Engineer: The starting design is a nanobody with this sequence: QVQLVESGGGLVQAGGSLRLSCAASGSTSNIAFMGWYRQAPGKQRELVAAIFKSGKINYADSVKGRFTLSRDNAKNTVYLQMNSLKPEDTAVYYCNVLKDKIYWGQGTQVTVSS

Its target is a bacterial nucleoside 2-deoxyribosyltransferase: MAKNKVIYLSGPIMDEHLGEARAWREKAKELLRGEFKLLDPMRRKFEDHQVDSSNEIVEFDLQDIRDADIILVNYNKPSIGTSMEVFYAAHNLGKFVVAFSPFEFKDCSPWMVRYCTKILPSLESSCSYIINHFSSDIDRYE

Computed backbone of the complex, before any changes:
């Protein structure tokens, strides 16, 4: 029995850029929901941050990565947290990592080249790649 | 390049039905999904229904049970059967496909009168 593959939405979540962080994740859900289950770390928003709350956020995000089959990475801006998530997902767990970046492949960090399964130019092309790679045509399975 | 041709919109009384169609032509290999969005005046465009290449269908909650999306692979065409129409379904309906990017149709007006 096949169940929906799970996609974790990795990317920067900074207070001054919450609108951007939310917008691409909502678009990804719109394009992928129905075929895939989405794990969005922003679902756990906290109004205030405490030392324990920060540790809990990280631990929950790491658990989401462990639970995911696919990591979709917004690499428009490098960030420490996103880079650590890519490393953990790829190096430690062998997850399928698809990143989108506005930069040419040759201009990407060697770390991202080494650990991303695929680097594509946009969110839309990344979603299309995931759908085509993990979904079969409508023709019936035996 | 993908071209989209929409048809089937119009004016209908509440409780009535309409069938929208959208045919894709041009470079149609590796289409990830085809579907419909709608936009009412003063509101943001929203997903109505989309069919993935796998055959799975994503419906908006507001249309589940009333709208049925189907696909004719031989013609690269999707159909949206809209039953039990309500005034709140009034909008411009846009066909789209996801391939290397999102391609949009020009839109067709659906108006549901009380």
């Amino acid at each position: 029995m096949a169940k929906n593959k799970v996609i974790y939405l990795s990317g920067p979540i900074m207070d001054e850029h919450l609108g951007e962080a939310r917008a691409w994740r909502e678009k990804a859900k719109e394009l992928l929901r129905g075929e895939f289950k989405l794990l969005d770390p922003m679902r756990r928003k906290f109004e205030d941050h405490q030392v324990d709350s920060s540790n809990e956020i990280v631990e929950f995000d790491l658990q989401d990565i462990r639970d995911a089959d696919i990591i979709l990475v917004n690499y428009n801006k490098p960030s420490i947290g996103t880079s650590m998530e890519v490393f953990y997902a790829a190096h430690n767990l062998g997850k399928f990592v698809v990143a989108f970046s506005p930069f040419e492949f040759k201009d990407c960090s060697p770390w991202m080249v080494r650990y991303c399964t695929k680097i594509l130019p946009s969110l839309e092309s990344s979603c299309s790649y995931i759908i085509n790679h993990f979904s079969s045509d409508i023709d019936r399975y035996e | 390049q993908v071209q989209l041709v929409e048809s089937g919109g119009g004016l209908v009384q509440a409780g009535g039905s309409l069938r929208l169609s959208c045919a894709a032509s041009g470079s149609t290999s590796n289409i990830a999904f085809m579907g419909w969005y709608r936009q009412a005046p003063g509101k943001q465009r929203e997903l109505v229904a989309a069919i993935f290449k796998s055959g799975k269908i994503n419906y908006a909650d507001s249309v589940k049970g009333r709208f049925t999306l189907s696909r004719d692979n031989a013609k690269n065409t999707v159909y949206l059967q809209m039953n039990s129409l309500k005034p709140e379904d009034t909008a411009v309906y846009y066909c789209n496909v996801l391939k290397d990017k999102i391609y949009w149709g020009q839109g067709t007006q659906v108006t549901v009168s009380s």

How does it sit?

Analyst: CDR2 lies across target Leu31 to Glu35 and reaches Asn132 and Asp137. CDR1 and CDR3 meet the target helix bearing Glu124, Ser128 and Ile131, while framework Tyr37 hydrogen-bonds to target Glu30. Numbering is sequential along each chain, not an antibody scheme. All structures and binding effects here are predictions, not experimental findings.

Engineer: Binder Ala32 rests against target Ser128 and Ile131. How does leucine in its place affect recognition?

Analyst: Predicted recognition suffers greatly, and no reliable pose emerges. Leucine is probably hard to accommodate so close to the helix.

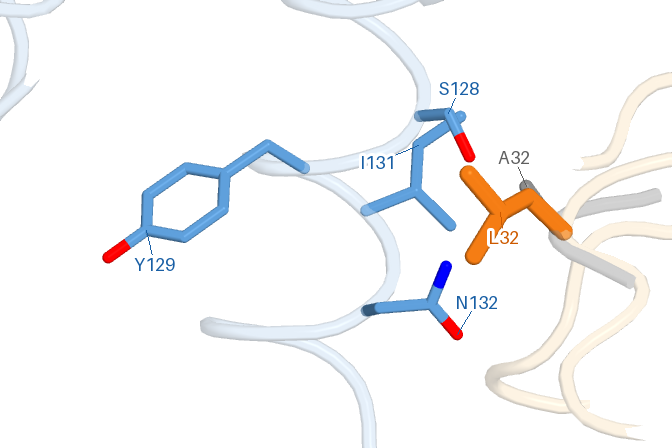
Leucine in place of Ala32, overlaid on the earlier pose, with the old side chain gray, the new orange, and target Ser128, Ile131 and Asn132 blue. In every panel, a dashed line is a polar contact in that particular model; the description keeps to bonds found in a majority of the models.

Engineer: Binder Ser54 hydrogen-bonds to target Glu35. Does a candidate with glutamine there outperform the current lead?

Analyst: No, it is predicted to underperform badly. Glutamine bonds to target Glu35 and Ser135, but binder Phe52, Lys53 and Asn58 each lose some packing. The longer side chain may displace the loop.

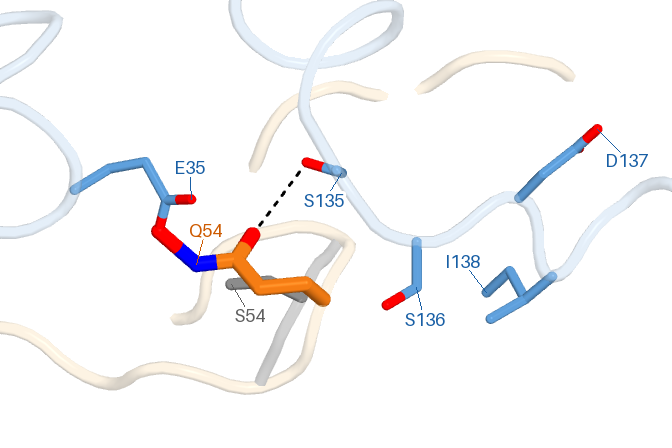
Glutamine in place of Ser54, near target Glu35 and Ser135.

Engineer: Binder Phe52 covers target Leu31 through Glu35, plus Ile131. What is the expected effect of aspartate in its place?

Analyst: It is expected to diminish binding sharply, with no dependable pose. A small, charged group likely cannot replace a ring against those leucines and isoleucine.

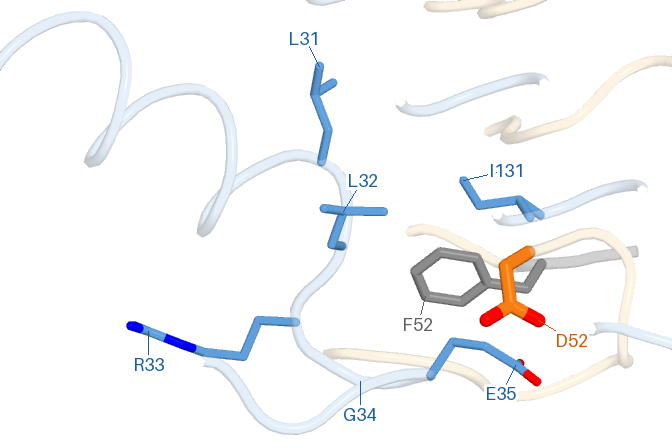
Aspartate in place of Phe52, overlaid on the earlier pose beside target Leu31 to Glu35 and Ile131.

Engineer: Binder Asn58 touches target Arg33 and hydrogen-bonds to its backbone. What is your verdict on valine there?

Analyst: Strongly unfavourable; computed binding goes down and the placement becomes uncertain. Valine's side chain cannot make that bond, which may explain it.

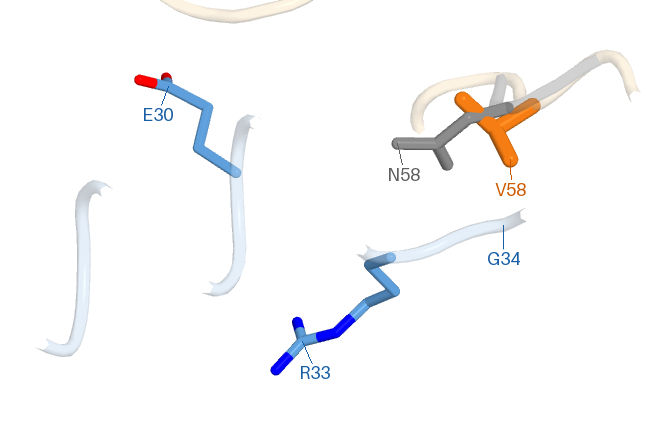
Valine in place of Asn58, overlaid on the earlier pose near target Glu30, Arg33 and Gly34.

Engineer: What happens with alanine in place of binder Ser54, the partner of target Glu35?

Analyst: Predicted binding gets weaker. Alanine touches target Ser135 but loses the Glu35 bond, and binder Lys53 stops packing against target Asp137. Taken with glutamine, this suggests the position needs both small size and a hydrogen bond.

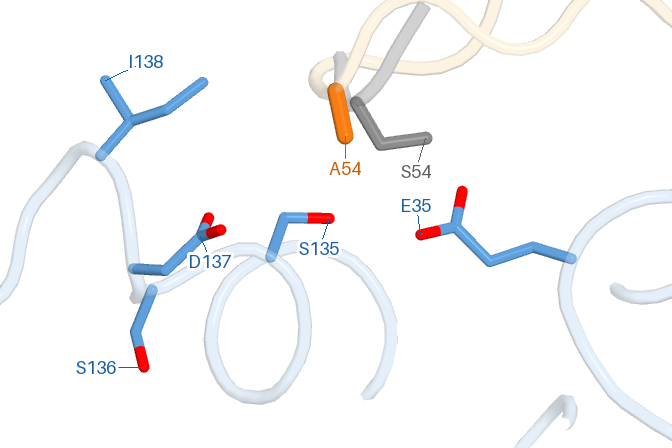
Alanine in place of Ser54, near target Glu35 and Ser135.

Engineer: In CDR3, Leu98 lies against target Glu124 and Ser128. How does asparagine in its place affect recognition?

Analyst: Modelled recognition suffers severely, without a trustworthy pose. Leucine's nonpolar bulk probably covers this helix face in a way a polar amide cannot.

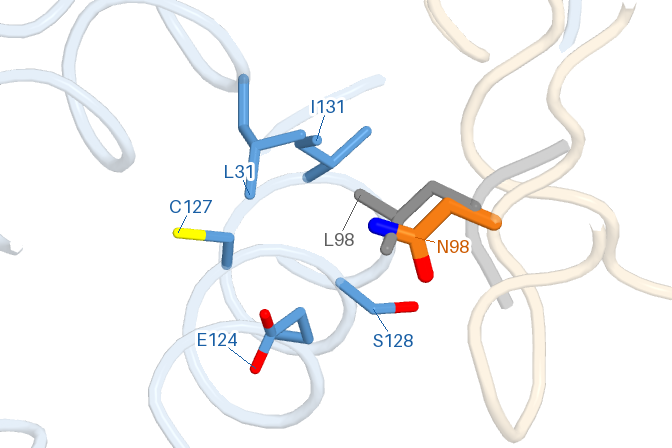
Asparagine in place of Leu98, overlaid on the earlier pose near target Leu31, Glu124 and Ser128.

Engineer: Binder Lys56 hydrogen-bonds to target Asn4 and touches Glu35. Does histidine there outperform the current lead?

Analyst: No, they are predicted to perform alike, so lysine stays. Histidine touches target Gly34 and bonds to its backbone, perhaps offsetting lysine's lost contacts and reduced packing by binder Phe52 and Asn58.

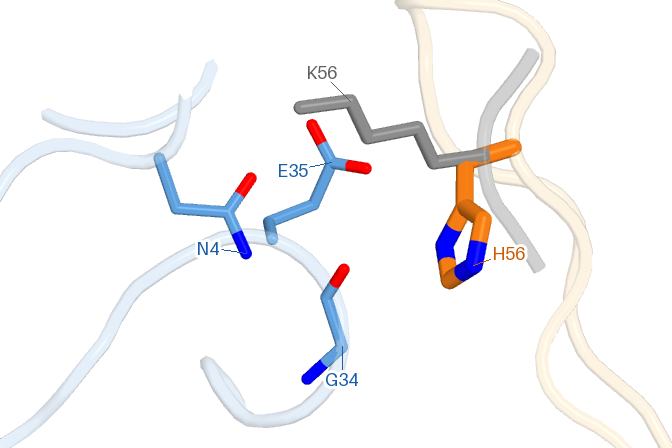
Histidine in place of Lys56, near target Asn4, Gly34 and Glu35.

Engineer: What should I expect from tyrosine in place of that same Lys56, beside target Asn4 and Glu35?

Analyst: It is expected to diminish binding greatly. No convincing pose is available to show why, though tyrosine's larger ring may not fit where histidine's does.

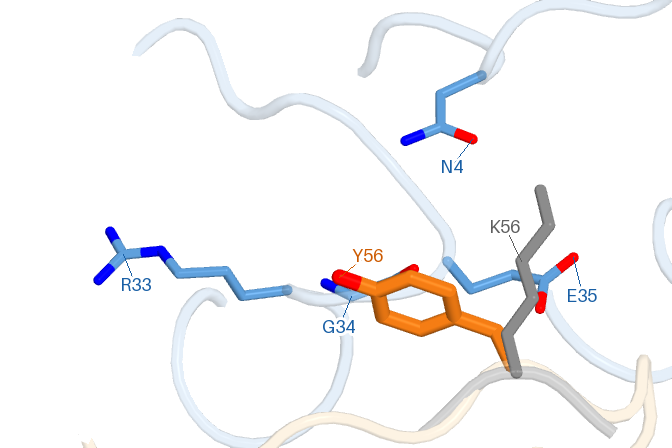
Tyrosine in place of Lys56, overlaid on the earlier pose near target Asn4, Gly34 and Glu35.

Engineer: Binder Asn30 bonds through its backbone to target Asn132. What verdict does histidine there get?

Analyst: Neutral; predicted binding is flat, and asparagine stays. The bond survives, presumably because it needs no particular side chain. Binder Leu47 gains contact with target Glu30, while binder Lys53 loses packing against Asp137.

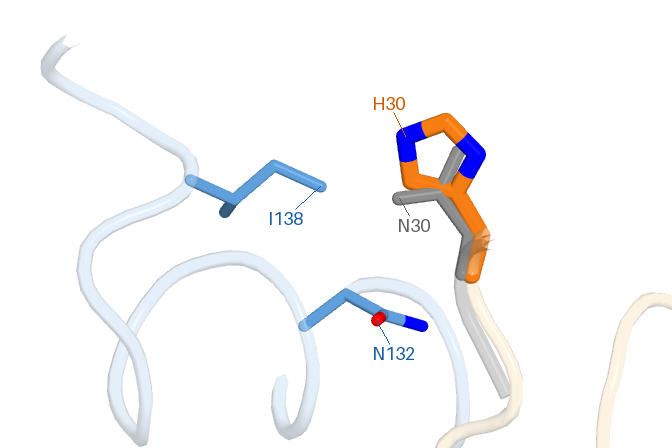
Histidine in place of Asn30, near target Asn132 and Ile138.

Engineer: Binder Lys53 touches target Ile131, hydrogen-bonds to Asn132, forms a salt bridge with Asp137 and pairs backbones with Ile138. What happens with tryptophan there?

Analyst: Computed binding gets much weaker. Tryptophan trades that network for contact with target Arg140, and binder Lys56 and Asn58 lose packing. The ring seems too bulky for lysine's site.

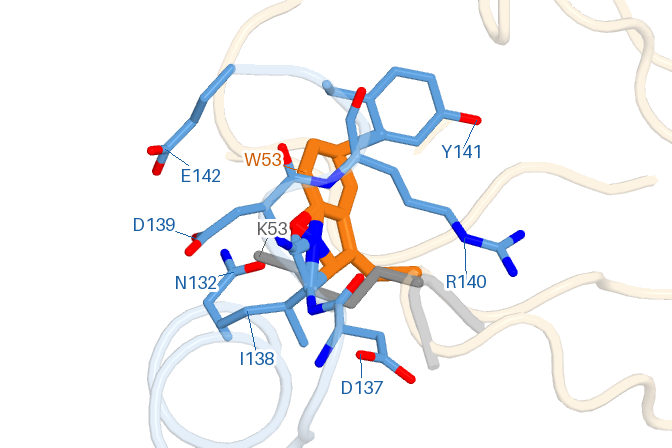
Tryptophan in place of Lys53, near target Asn132, Asp137 and Arg140.

Engineer: Binder Asp100 only grazes target Ser122, Glu124 and Ser125. How does tyrosine in its place affect recognition?

Analyst: Predicted recognition suffers. Tyrosine brushes the same residues and Ser128, so the contacts do not explain the loss.

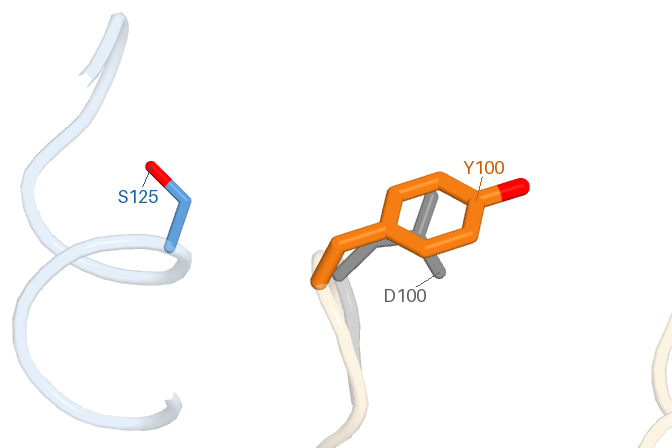
Tyrosine in place of Asp100, near target Ser125.

Engineer: Binder Lys101 just reaches target Glu124. Does a candidate with glutamate there outperform the current lead?

Analyst: Yes, it is predicted to outperform, and it becomes the current lead. Glutamate also hardly meets Glu124. Binder Leu98 gains packing against target Cys127, while binder Lys53 loses it against Asp137. An acid near another acid is no obvious advantage, so the effect may be indirect.

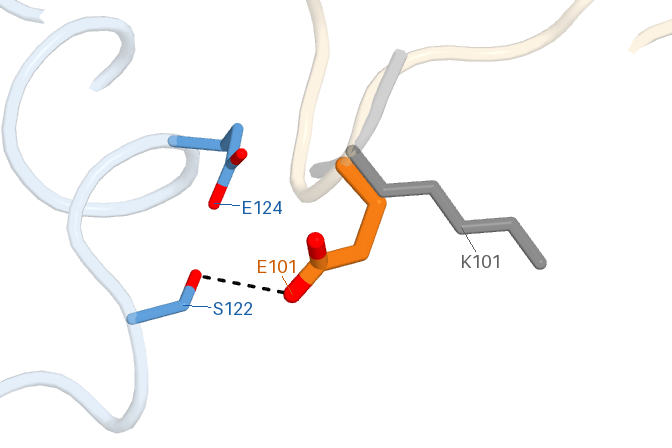
Glutamate in place of Lys101, near target Ser122 and Glu124.

Engineer: The backbone of binder Lys99 hydrogen-bonds to target Ser128. What is the expected effect of glycine there?

Analyst: It is expected to diminish binding sharply. That bond remains and binder Asn58 gains contact with target Gly34, but binder Phe52 and Lys53 lose some packing. A salt bridge the current lead has between binder Lys56 and target Glu35 also goes. Glycine may loosen CDR3 and shift the whole fit.

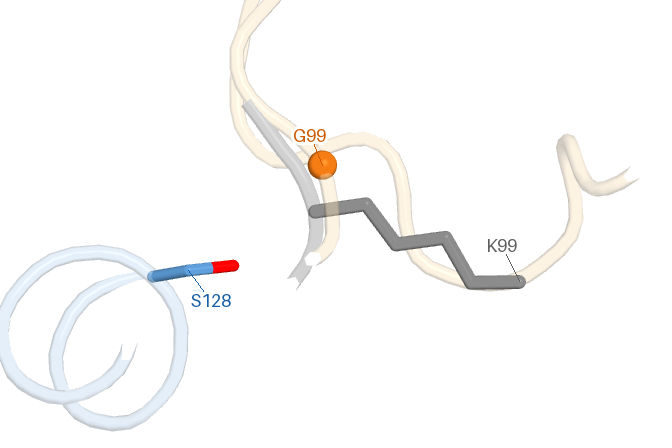
Glycine in place of Lys99, near target Ser128.

Engineer: In CDR1, Phe33 leans on target Leu31. What is your verdict on arginine in its place?

Analyst: Favourable; predicted binding goes up, and this replacement joins Glu101 in the current lead. Arginine still lies against Leu31 and adds hydrogen bonds to the backbones of target Glu30 and Leu31. These probably outweigh the packing lost between binder Lys53 and target Ile131, and between binder Leu98 and target Cys127.

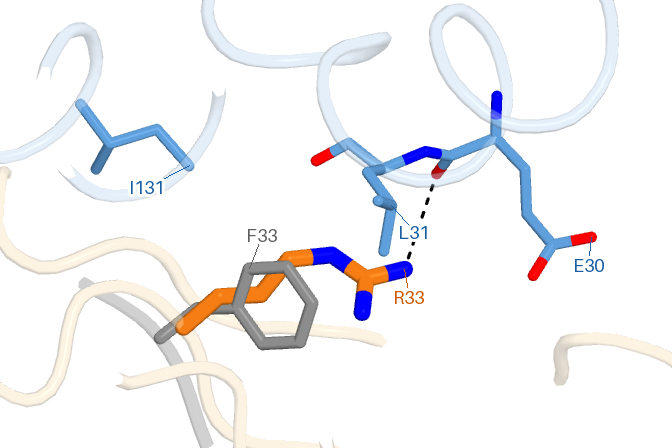
Arginine in place of Phe33, near target Glu30, Leu31 and Ile131.

Engineer: What happens with serine in place of binder Phe52, which still covers target Leu31 through Glu35 and Ile131?

Analyst: Modelled binding gets far weaker, and the pose is unresolved. Serine is uncharged, so losing the large nonpolar ring is likely the problem it shares with aspartate.

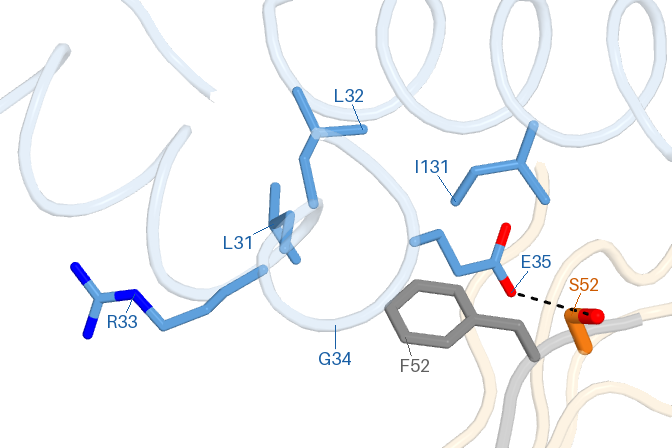
Serine in place of Phe52, overlaid on the earlier pose beside target Leu31 to Glu35 and Ile131.

Engineer: Binder Ala32 still meets target Ser128 and Ile131. How does glutamine there affect recognition?

Analyst: Predicted recognition suffers. Glutamine keeps those contacts and bonds to target Asn132, and binder Lys53 and Ile102 gain contacts too. However, binder Asn30 loses its backbone bond to Asn132. As with leucine, extra bulk may disturb a close fit.

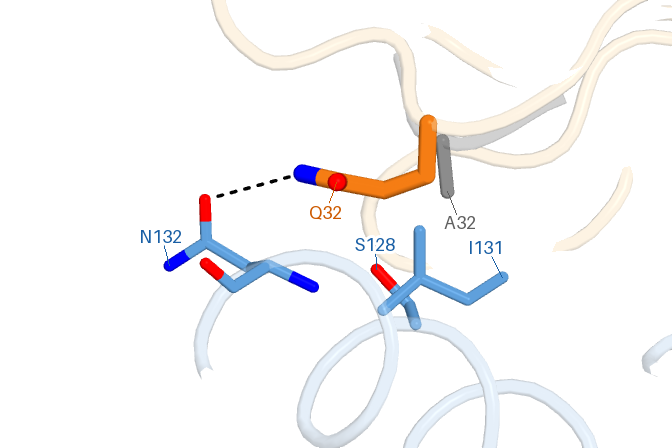
Glutamine in place of Ala32, near target Ser128, Ile131 and Asn132.

Engineer: Binder Lys53 now hydrogen-bonds to target Asn132 and rests against it and Ser135. Does asparagine there outperform the current lead?

Analyst: No, they are predicted to perform alike, so lysine stays. Asparagine bonds to both residues, suggesting that polar contact matters more here than positive charge.

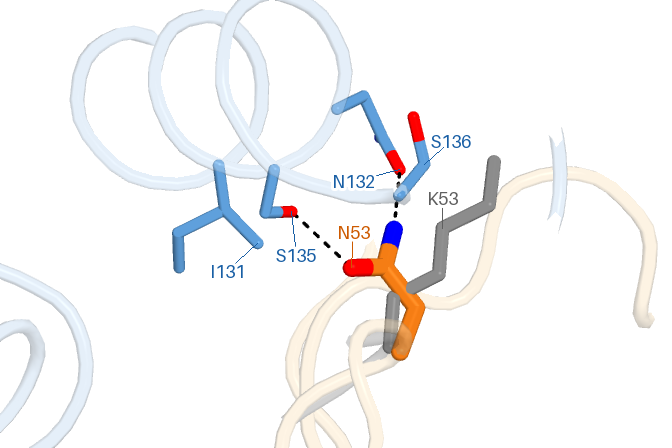
Asparagine in place of Lys53, near target Asn132 and Ser135.

Engineer: Which design is best overall?

Analyst: The one with arginine in place of Phe33 and glutamate in place of Lys101, predicted to bind far better than the start: QVQLVESGGGLVQAGGSLRLSCAASGSTSNIARMGWYRQAPGKQRELVAAIFKSGKINYADSVKGRFTLSRDNAKNTVYLQMNSLKPEDTAVYYCNVLKDEIYWGQGTQVTVSS

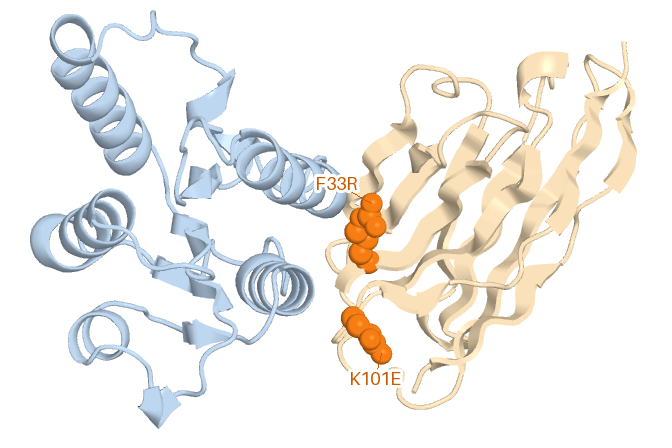
The final complex, with the target pale blue, the binder pale orange, and binder Arg33 and Glu101 as orange spheres.

Engineer: What does this target want from a binder?

Analyst: The predictions favour nonpolar anchors surrounded by hydrogen bonds. Binder Phe52 covers the patch around target Leu31 and Ile131, while binder Leu98 and the small Ala32 fit against the helix at Ser128. Binder Arg33 and Asn58 bond to the target's backbone, Tyr37 to its Glu30, the compact Ser54 to its Glu35, and a polar residue at 53 to its Asn132. Glutamate is preferred to lysine at binder position 101, for unclear reasons.

On the binder, they disfavour small polar groups at 52 and 98, added bulk at 32 and 54, losing the hydrogen bond at 54 or 58, tryptophan at 53, tyrosine at 56 or 100, and glycine at 99. New contacts seem to help only when they outweigh what they disturb nearby.